The target is a beta-lactamase from Hydrogenimonas: MEEKQYTLDEAIELYENEKYEESLKALKQHKKNAEAQYYLGMIYYEGFGVEKDIETAKYWFKRASRQGSLDGEYMLLCCEGNTTSCCKA

The starting binder is a nanobody: EVQLVESGGGVVQPGGSLRLSCAASGFPLRHLTMYWYRQAAGIERELIARITRRGRTEYVDSVKGRFTISRDNSENTMYLQMNSLRAEDTGLYYCAKREGPRSDEPEYIWGQGTLVTVSS

This is the structural model for those sequences.
């Protein structure tokens, strides 16, 4: 935000290339975007570039889900631990 | 609990084919980058292929054009199709999932491996 500006596509590309610390920084510039919210959730769910934090992951997945993200909805269910469907598409 | 179970290994002649499977449980495979590694006797495990969340595939040169990584998200399973097998492909094949917070020191969860033997 302050120094370097990232597009959403750049933030996702950083994630895809496993540059997770920089991806996190870039995704935070797009906090209102549902796709970015999904990736923020994944970062905290897995602990990529940060310590694993399931409650933070659920927060981001819920926001993504509220904006229609099916991936966010699926991952929110996984975090809640009450579905065998966590391992299904 | 995260688990990975490899299967499909066996004995095959040079030039033959095998398809390995990696069944994942405890996490949704389609949301993550997944890896295939192999280990020949007396050598460290080596990365041979990976597939990203978006489906991009990457291979080391020694297997490029002969091996194909894929996944079936409805079965939460990743595959490695191995064609034109050679003696140097003999080894224990592992699938892996990335863990840990550090990008510069990645940690992995491994399956138990499945043995591929290519013998004439």
């Amino acid at each position: 935000m302050e120094e370097k500006q990232y597009t959403l596509d750049e933030a996702i590309e950083l994630y895809e290339n496993e540059k997770y610390e920089e991806s996190l920084k870039a995704l935070k510039q797009h906090k209102k975007n549902a796709e970015a919210q999904y990736y923020l959730g994944m970062i905290y769910y897995e602990g990529f570039g940060v310590e694993k934090d399931i409650e933070t992951a659920k927060y981001w997945f819920k926001r993504a889900s509220r904006q229609g993200s099916l991936d966010g909805e699926y991952m929110l269910l996984c975090c809640e631990g009450n579905t065998t469907s966590c391992c299904k598409a | 609990e995260v688990q990975l179970v490899e299967s499909g290994g066996g004995v095959v002649q040079p030039g033959g084919s095998l398809r390995l499977s990696c069944a994942a449980s405890g996490f949704p495979l389609r949301h993550l980058t997944m890896y295939w590694y192999r280990q020949a006797a007396g050598i460290e495990r080596e990365l041979i292929a990976r597939i990203t969340r978006r489906g991009r595939t990457e291979y080391v040169d020694s297997v490029k054009g002969r091996f194909t990584i894929s996944r079936d998200n409805s079965e939460n399973t990743m595959y490695l199709q191995m064609n034109s097998l050679r003696a140097e492909d003999t080894g224990l094949y592992y699938c892996a999932k990335r863990e840990g917070p550090r990008s510069d020191e990645p940690e992995y969860i491994w399956g138990q491996g499945t043995l591929v033997t290519v013998s004439s």

The site spans target helices and loops, mixing acidic residues such as E16, E18, E35, E46 and D71 with aromatic and nonpolar ones such as Y38, Y39, F48, Y74 and M75. All structures and outcomes here are computed predictions, and none comes from an experiment. Residues are numbered sequentially along each chain, not by an antibody scheme. Every replacement is made in the binder, and each variant is built on and compared with the baseline, the best design so far.

Problem: In CDR3, P101 touches target V50 and shares a backbone hydrogen bond with target G49. What does P101V do?

Solution: The rank is about the same, so the baseline stays. Valine only grazes target G47, F48 and G49, which suggests that the proline's contacts add little.

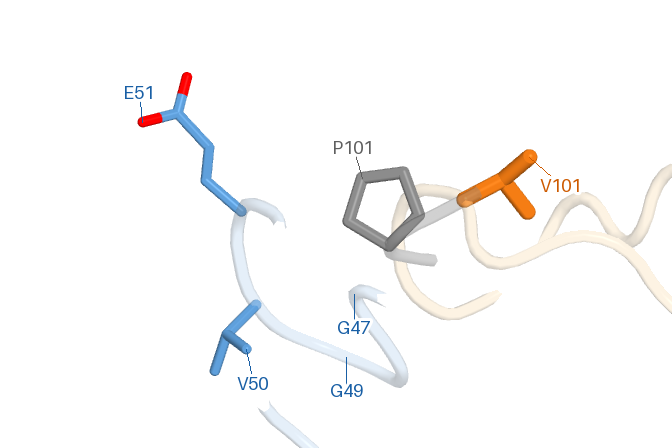
P101V is shown with the old side chain in gray, the new one in orange, and target G47, G49 and V50 in blue. These views use one predicted model apiece and draw its polar contacts as dashes; the text follows the consensus of the predictions, so the two can differ.

Problem: R56 in CDR2 forms a salt bridge with target E13. How does R56H compare?

Solution: It is computed to be roughly neutral and is not kept. Histidine finds no lasting partner, and binder R50 and P101 lose contacts with target E18 and V50, respectively. Arginine seems dispensable here.

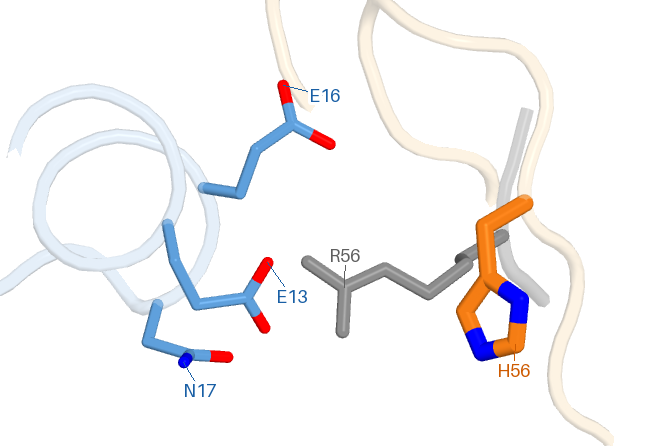
R56H is shown beside target E13, E16 and N17.

Problem: R53 in CDR2 lies against target Y38 and Y39, hydrogen bonds to both, and forms a salt bridge with D71. What follows from R53Y?

Solution: The variant ranks lower and is dropped. Its placement on the target is too uncertain to describe contacts, though losing the positive charge beside D71 is a plausible cause.

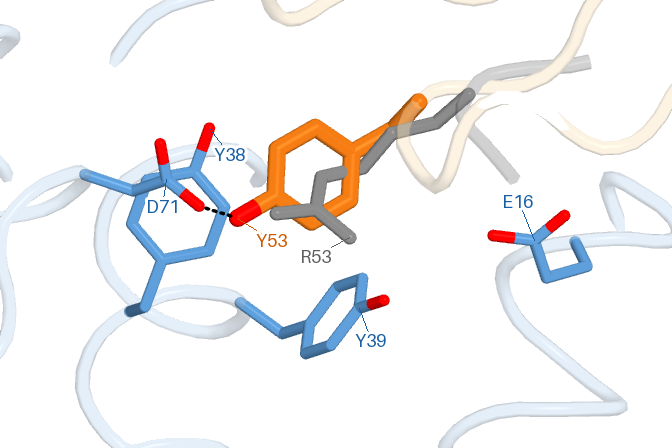
R53Y appears with target Y38, Y39 and D71.

Problem: P28 in CDR1 rests against target Y74, M75 and C86. How does P28K fare?

Solution: This replacement is computed to be unfavorable, and the baseline stands. No reliable bound arrangement emerges, but a flexible, charged lysine may be a poor match for this largely nonpolar patch.

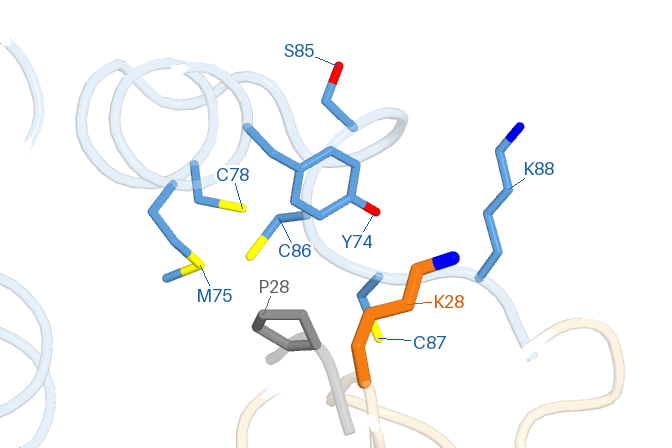
P28K is drawn with target Y74, M75, C86 and their neighbors.

Problem: R50 in CDR2 pairs its charge with target E18. What happens with R50P?

Solution: The ranking hardly moves, and R50 stays. Proline makes no persistent contact, and binder P101 leaves target V50. The salt bridge may matter little because binder Y35 and R98 also engage E18.

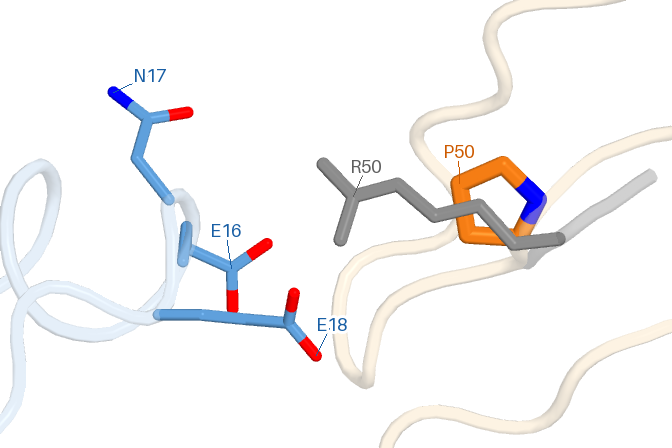
R50P is shown near target E16, N17 and E18.

Problem: H31 in CDR1 hydrogen bonds to target Y38 and sits among Y38, M42, D71, Y74 and M75. What is the effect of H31L?

Solution: The variant ranks far higher and becomes the baseline. Leucine nestles against target D71, Y74 and M75, where a nonpolar side chain probably fits better than a polar ring. Shifts elsewhere may contribute: binder R50 gains hydrogen bonds to target N17 and the E16 backbone, and binder R53 gains a salt bridge with target E35, although binder P28 and L32 lose some contact.

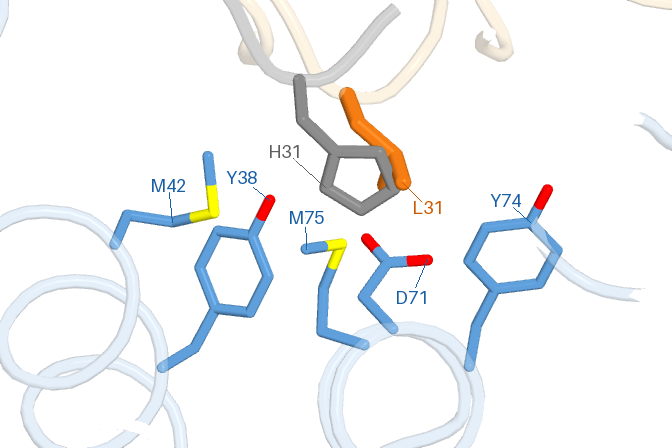
H31L is shown among target Y38, M42, D71, Y74 and M75.

Problem: In CDR2, T52 and R56 now both lean on target E16, the first with a hydrogen bond and the second with a salt bridge. R56 also hydrogen bonds to target N17. What do T52R and R56K do together?

Solution: The pair is computed to be strongly unfavorable and is dropped. R52 bonds with target E16 and N17, and K56 pairs with target E13, but binder R54 and K97 lose their salt bridges to target E35 and E46. The interface may be pushed out of alignment, though this variant alone cannot say by which replacement.

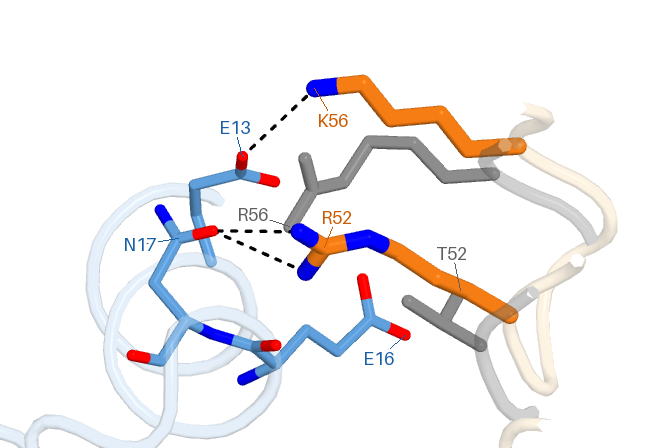
T52R and R56K appear with target E13, E16 and N17.

Problem: Binder P28 now touches only target Y74. Where does P28L rank?

Solution: It comes out about level with the baseline, so proline stays. Leucine keeps the Y74 contact and reaches target A89. Given the earlier lysine result, this position seems to prefer nonpolar side chains without requiring proline.

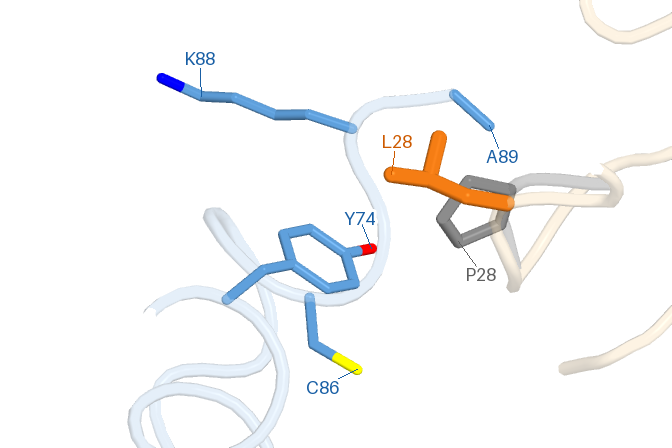
P28L is drawn beside target Y74, C86 and A89.

Problem: R54 in CDR2 forms salt bridges with target D9 and E35 and lies against I12. How does R54Y fare?

Solution: It ranks lower and is set aside. Tyrosine offers just a hydrogen bond to E35, and binder T52 loses its hydrogen bond to target E16. This acidic patch probably favors a positive charge.

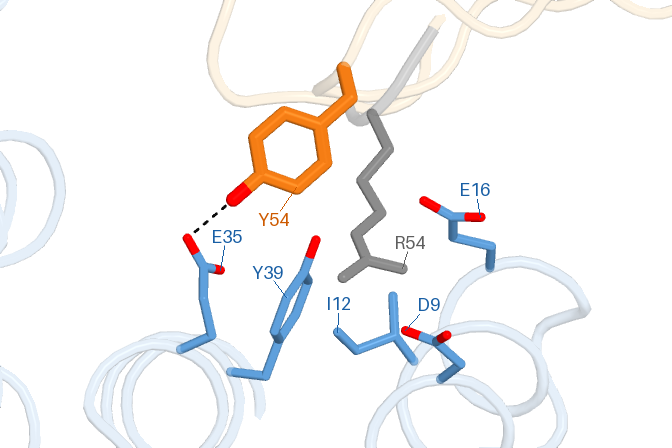
R54Y is shown with target D9, I12 and E35.

Problem: What about R54H, replacing the same arginine beside target D9, I12 and E35?

Solution: Histidine is also computed to be unfavorable, so R54 remains. It likewise hydrogen bonds to E35, and binder T52 again loses its bond. Both rings are largely uncharged, supporting the inference that arginine's charge and reach matter.

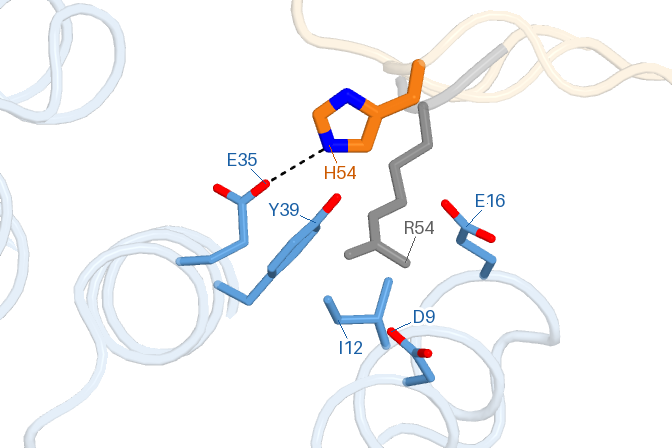
R54H is shown with target D9, I12 and E35.

Problem: Binder L31 sits against target D71, Y74 and M75. What does L31F do?

Solution: The variant ranks far lower, and leucine stays. Phenylalanine keeps those neighbors and adds target Y38, but binder R53 and R54 both lose their salt bridges to target E35. Since histidine also trails leucine, a rigid ring here may seat the binder less well.

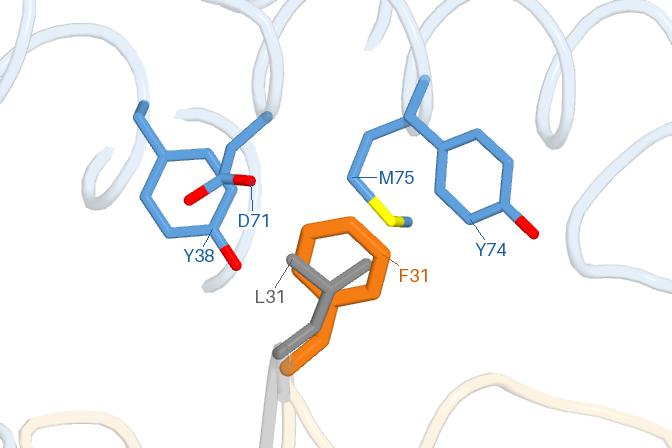
L31F appears among target Y38, D71, Y74 and M75.

Problem: Binder R56 engages target E16 and N17, while R98 in CDR3 forms a salt bridge with target E18 and rests on F48. What comes of combining R56Y and R98Y?

Solution: Together they are computed to be strongly unfavorable, and neither is kept. Y56 only brushes E16, while Y98 lies against target Y20 and F48. Binder R102 also ends up near the like-charged target K52. Removing positive charges from an acidic surface is a likely cause, but the individual effects cannot be separated.

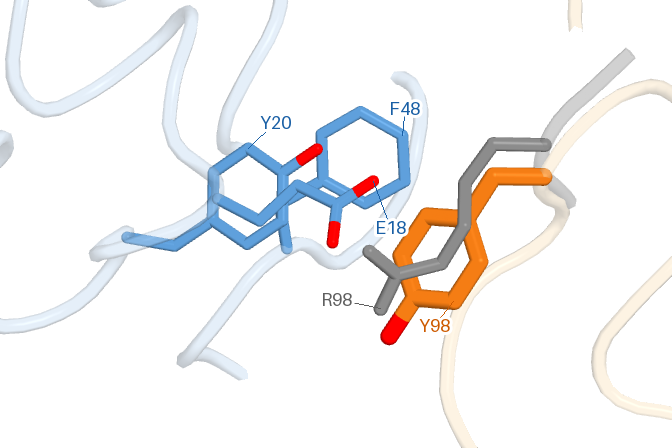
R98Y is drawn with target E18, Y20 and F48.

Problem: R102 in CDR3 has no consistent contact with the target. How does R102F compare?

Solution: It ranks lower, leaving the baseline unchanged. Phenylalanine meets target Y20, while binder framework residue N76 loses touch with target A89. These contacts do not clearly explain the decline.

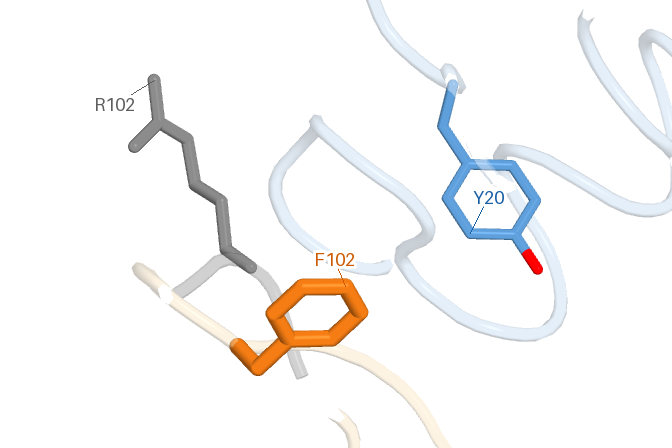
R102F is shown near target Y20, with the old binder overlaid on the new pose.

Problem: What happens when the same unpartnered arginine undergoes R102P?

Solution: This variant ranks lower too, so R102 stays. Proline touches target Y20 and F48, but several contacts vanish, including the salt bridge from binder K97 to target E46. With either replacement, drawing this part of CDR3 toward Y20 may disturb the fit elsewhere, or the lost charge may matter.

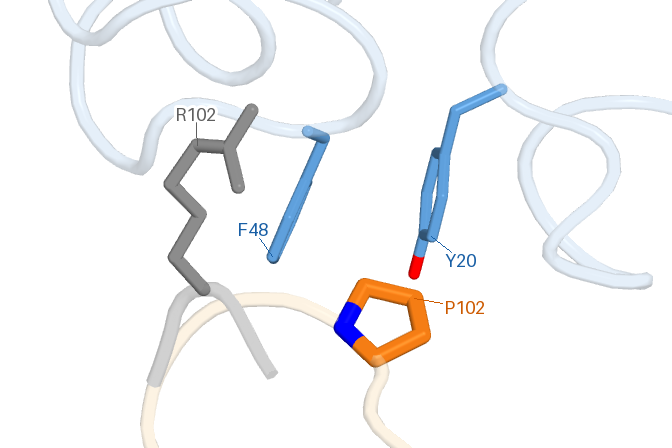
R102P is shown near target Y20 and F48, with the old binder overlaid on the new pose.

Problem: Binder R56 lies along target E16, forms a salt bridge with it and hydrogen bonds to N17. What does R56K do alone?

Solution: It is computed to be favorable and joins the baseline. Lysine pairs with target E13, and binder R54 switches from target E35 to E16, perhaps a better distribution of charge partners. The earlier paired decline therefore points to T52R, at least when lysine is present at 56.

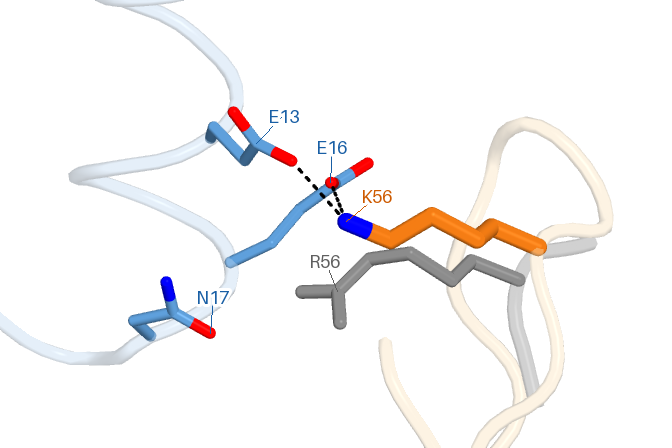
R56K appears beside target E13, E16 and N17.

Problem: Binder R53 now forms salt bridges with target E35 and D71, touches Y38 and Y39, and hydrogen bonds to Y39. How does R53Y fare on this baseline?

Solution: Once again it ranks lower and is dropped. Tyrosine fits against Y38, Y39 and D71 and hydrogen bonds to D71, but that apparently cannot make up for the salt bridges.

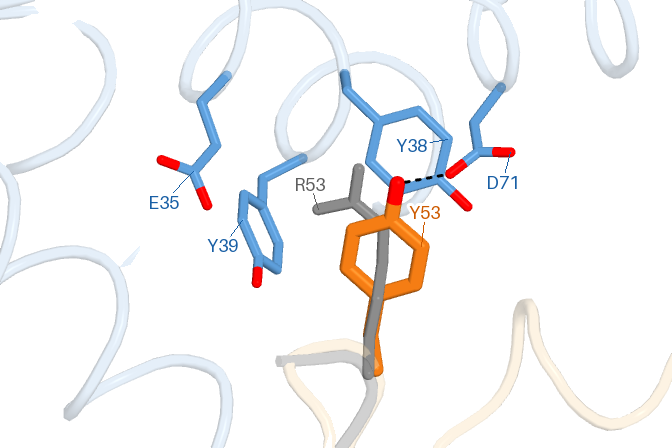
R53Y is drawn among target E35, Y38, Y39 and D71.

Problem: G26 in CDR1 grazes target C87, and P101 in CDR3 now has no lasting contact. What is the effect of G26N with P101S?

Solution: The variant ranks higher, and both replacements enter the baseline. N26 only skims target C86 and C87, while the S101 backbone hydrogen bonds to that of target G47. Binder E99 is also no longer close to the like-charged target E46. A more flexible CDR3 may settle better, but neither replacement can be credited alone.

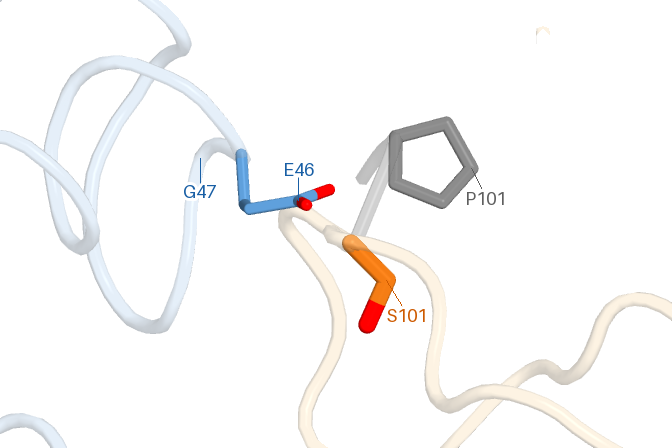
P101S is shown with target E46 and G47.

Problem: E99 in CDR3 makes only light contact with target F48. Where does E99S rank?

Solution: Its rank is essentially unchanged, so E99 stays. Serine touches F48 just as lightly, suggesting that this side chain contributes little in the present arrangement.

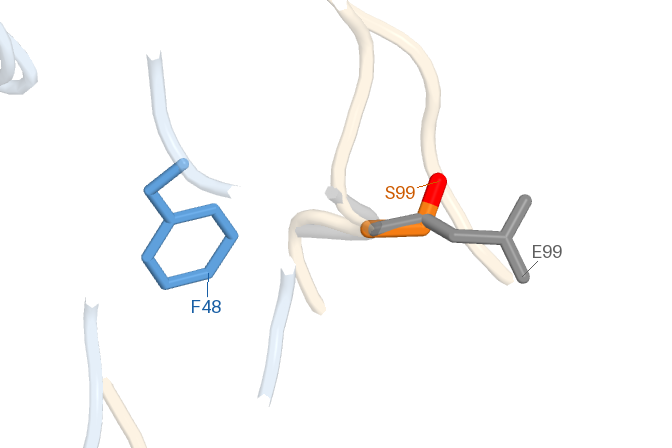
E99S appears beside target F48.

The best design overall carries G26N, H31L, R56K and P101S, ranks far higher than the start, and has a confidently predicted interface: EVQLVESGGGVVQPGGSLRLSCAASNFPLRLLTMYWYRQAAGIERELIARITRRGKTEYVDSVKGRFTISRDNSENTMYLQMNSLRAEDTGLYYCAKREGSRSDEPEYIWGQGTLVTVSS

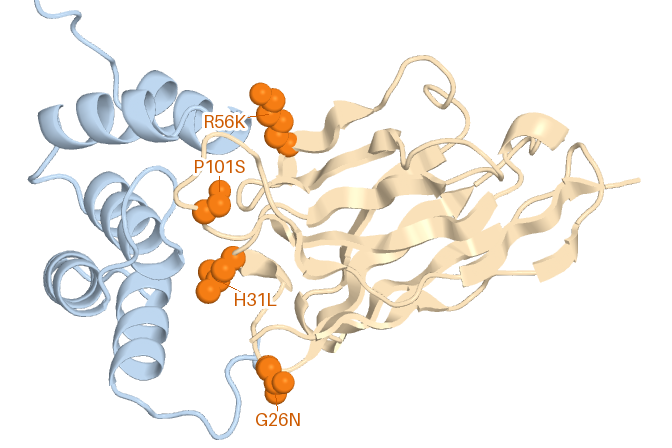
The whole final complex shows the target in pale blue and the binder in pale orange, with side chains that differ from the start as orange spheres.

Against this target, the predictions favor a nonpolar CDR1 patch alongside positive charges. Binder F27, P28 and L31 cover the surface around target Y74 and M75. Leucine is strongly preferred over histidine or phenylalanine at 31, and either proline or leucine serves at 28.

In CDR2, the predictions favor arginine at 53, facing target E35 and D71, and at 54, facing target D9 and E16. They also favor small threonine at 52 with lysine at 56, although that lysine is not among the final design's steady contacts. In CDR3, K97 and R98 pair with target E46 and E18, and R102 is preferred over the nonpolar alternatives tried. Binder S101 and N26 are supported only as a pair.

The choices to avoid, by these predictions, are lysine at 28, aromatic rings at 31, 53 or 54, arginine at 52 alongside K56, and tyrosines at 56 and 98 together. An added local contact is a poor guide by itself, because several variants gain one while losing salt bridges elsewhere and rank lower.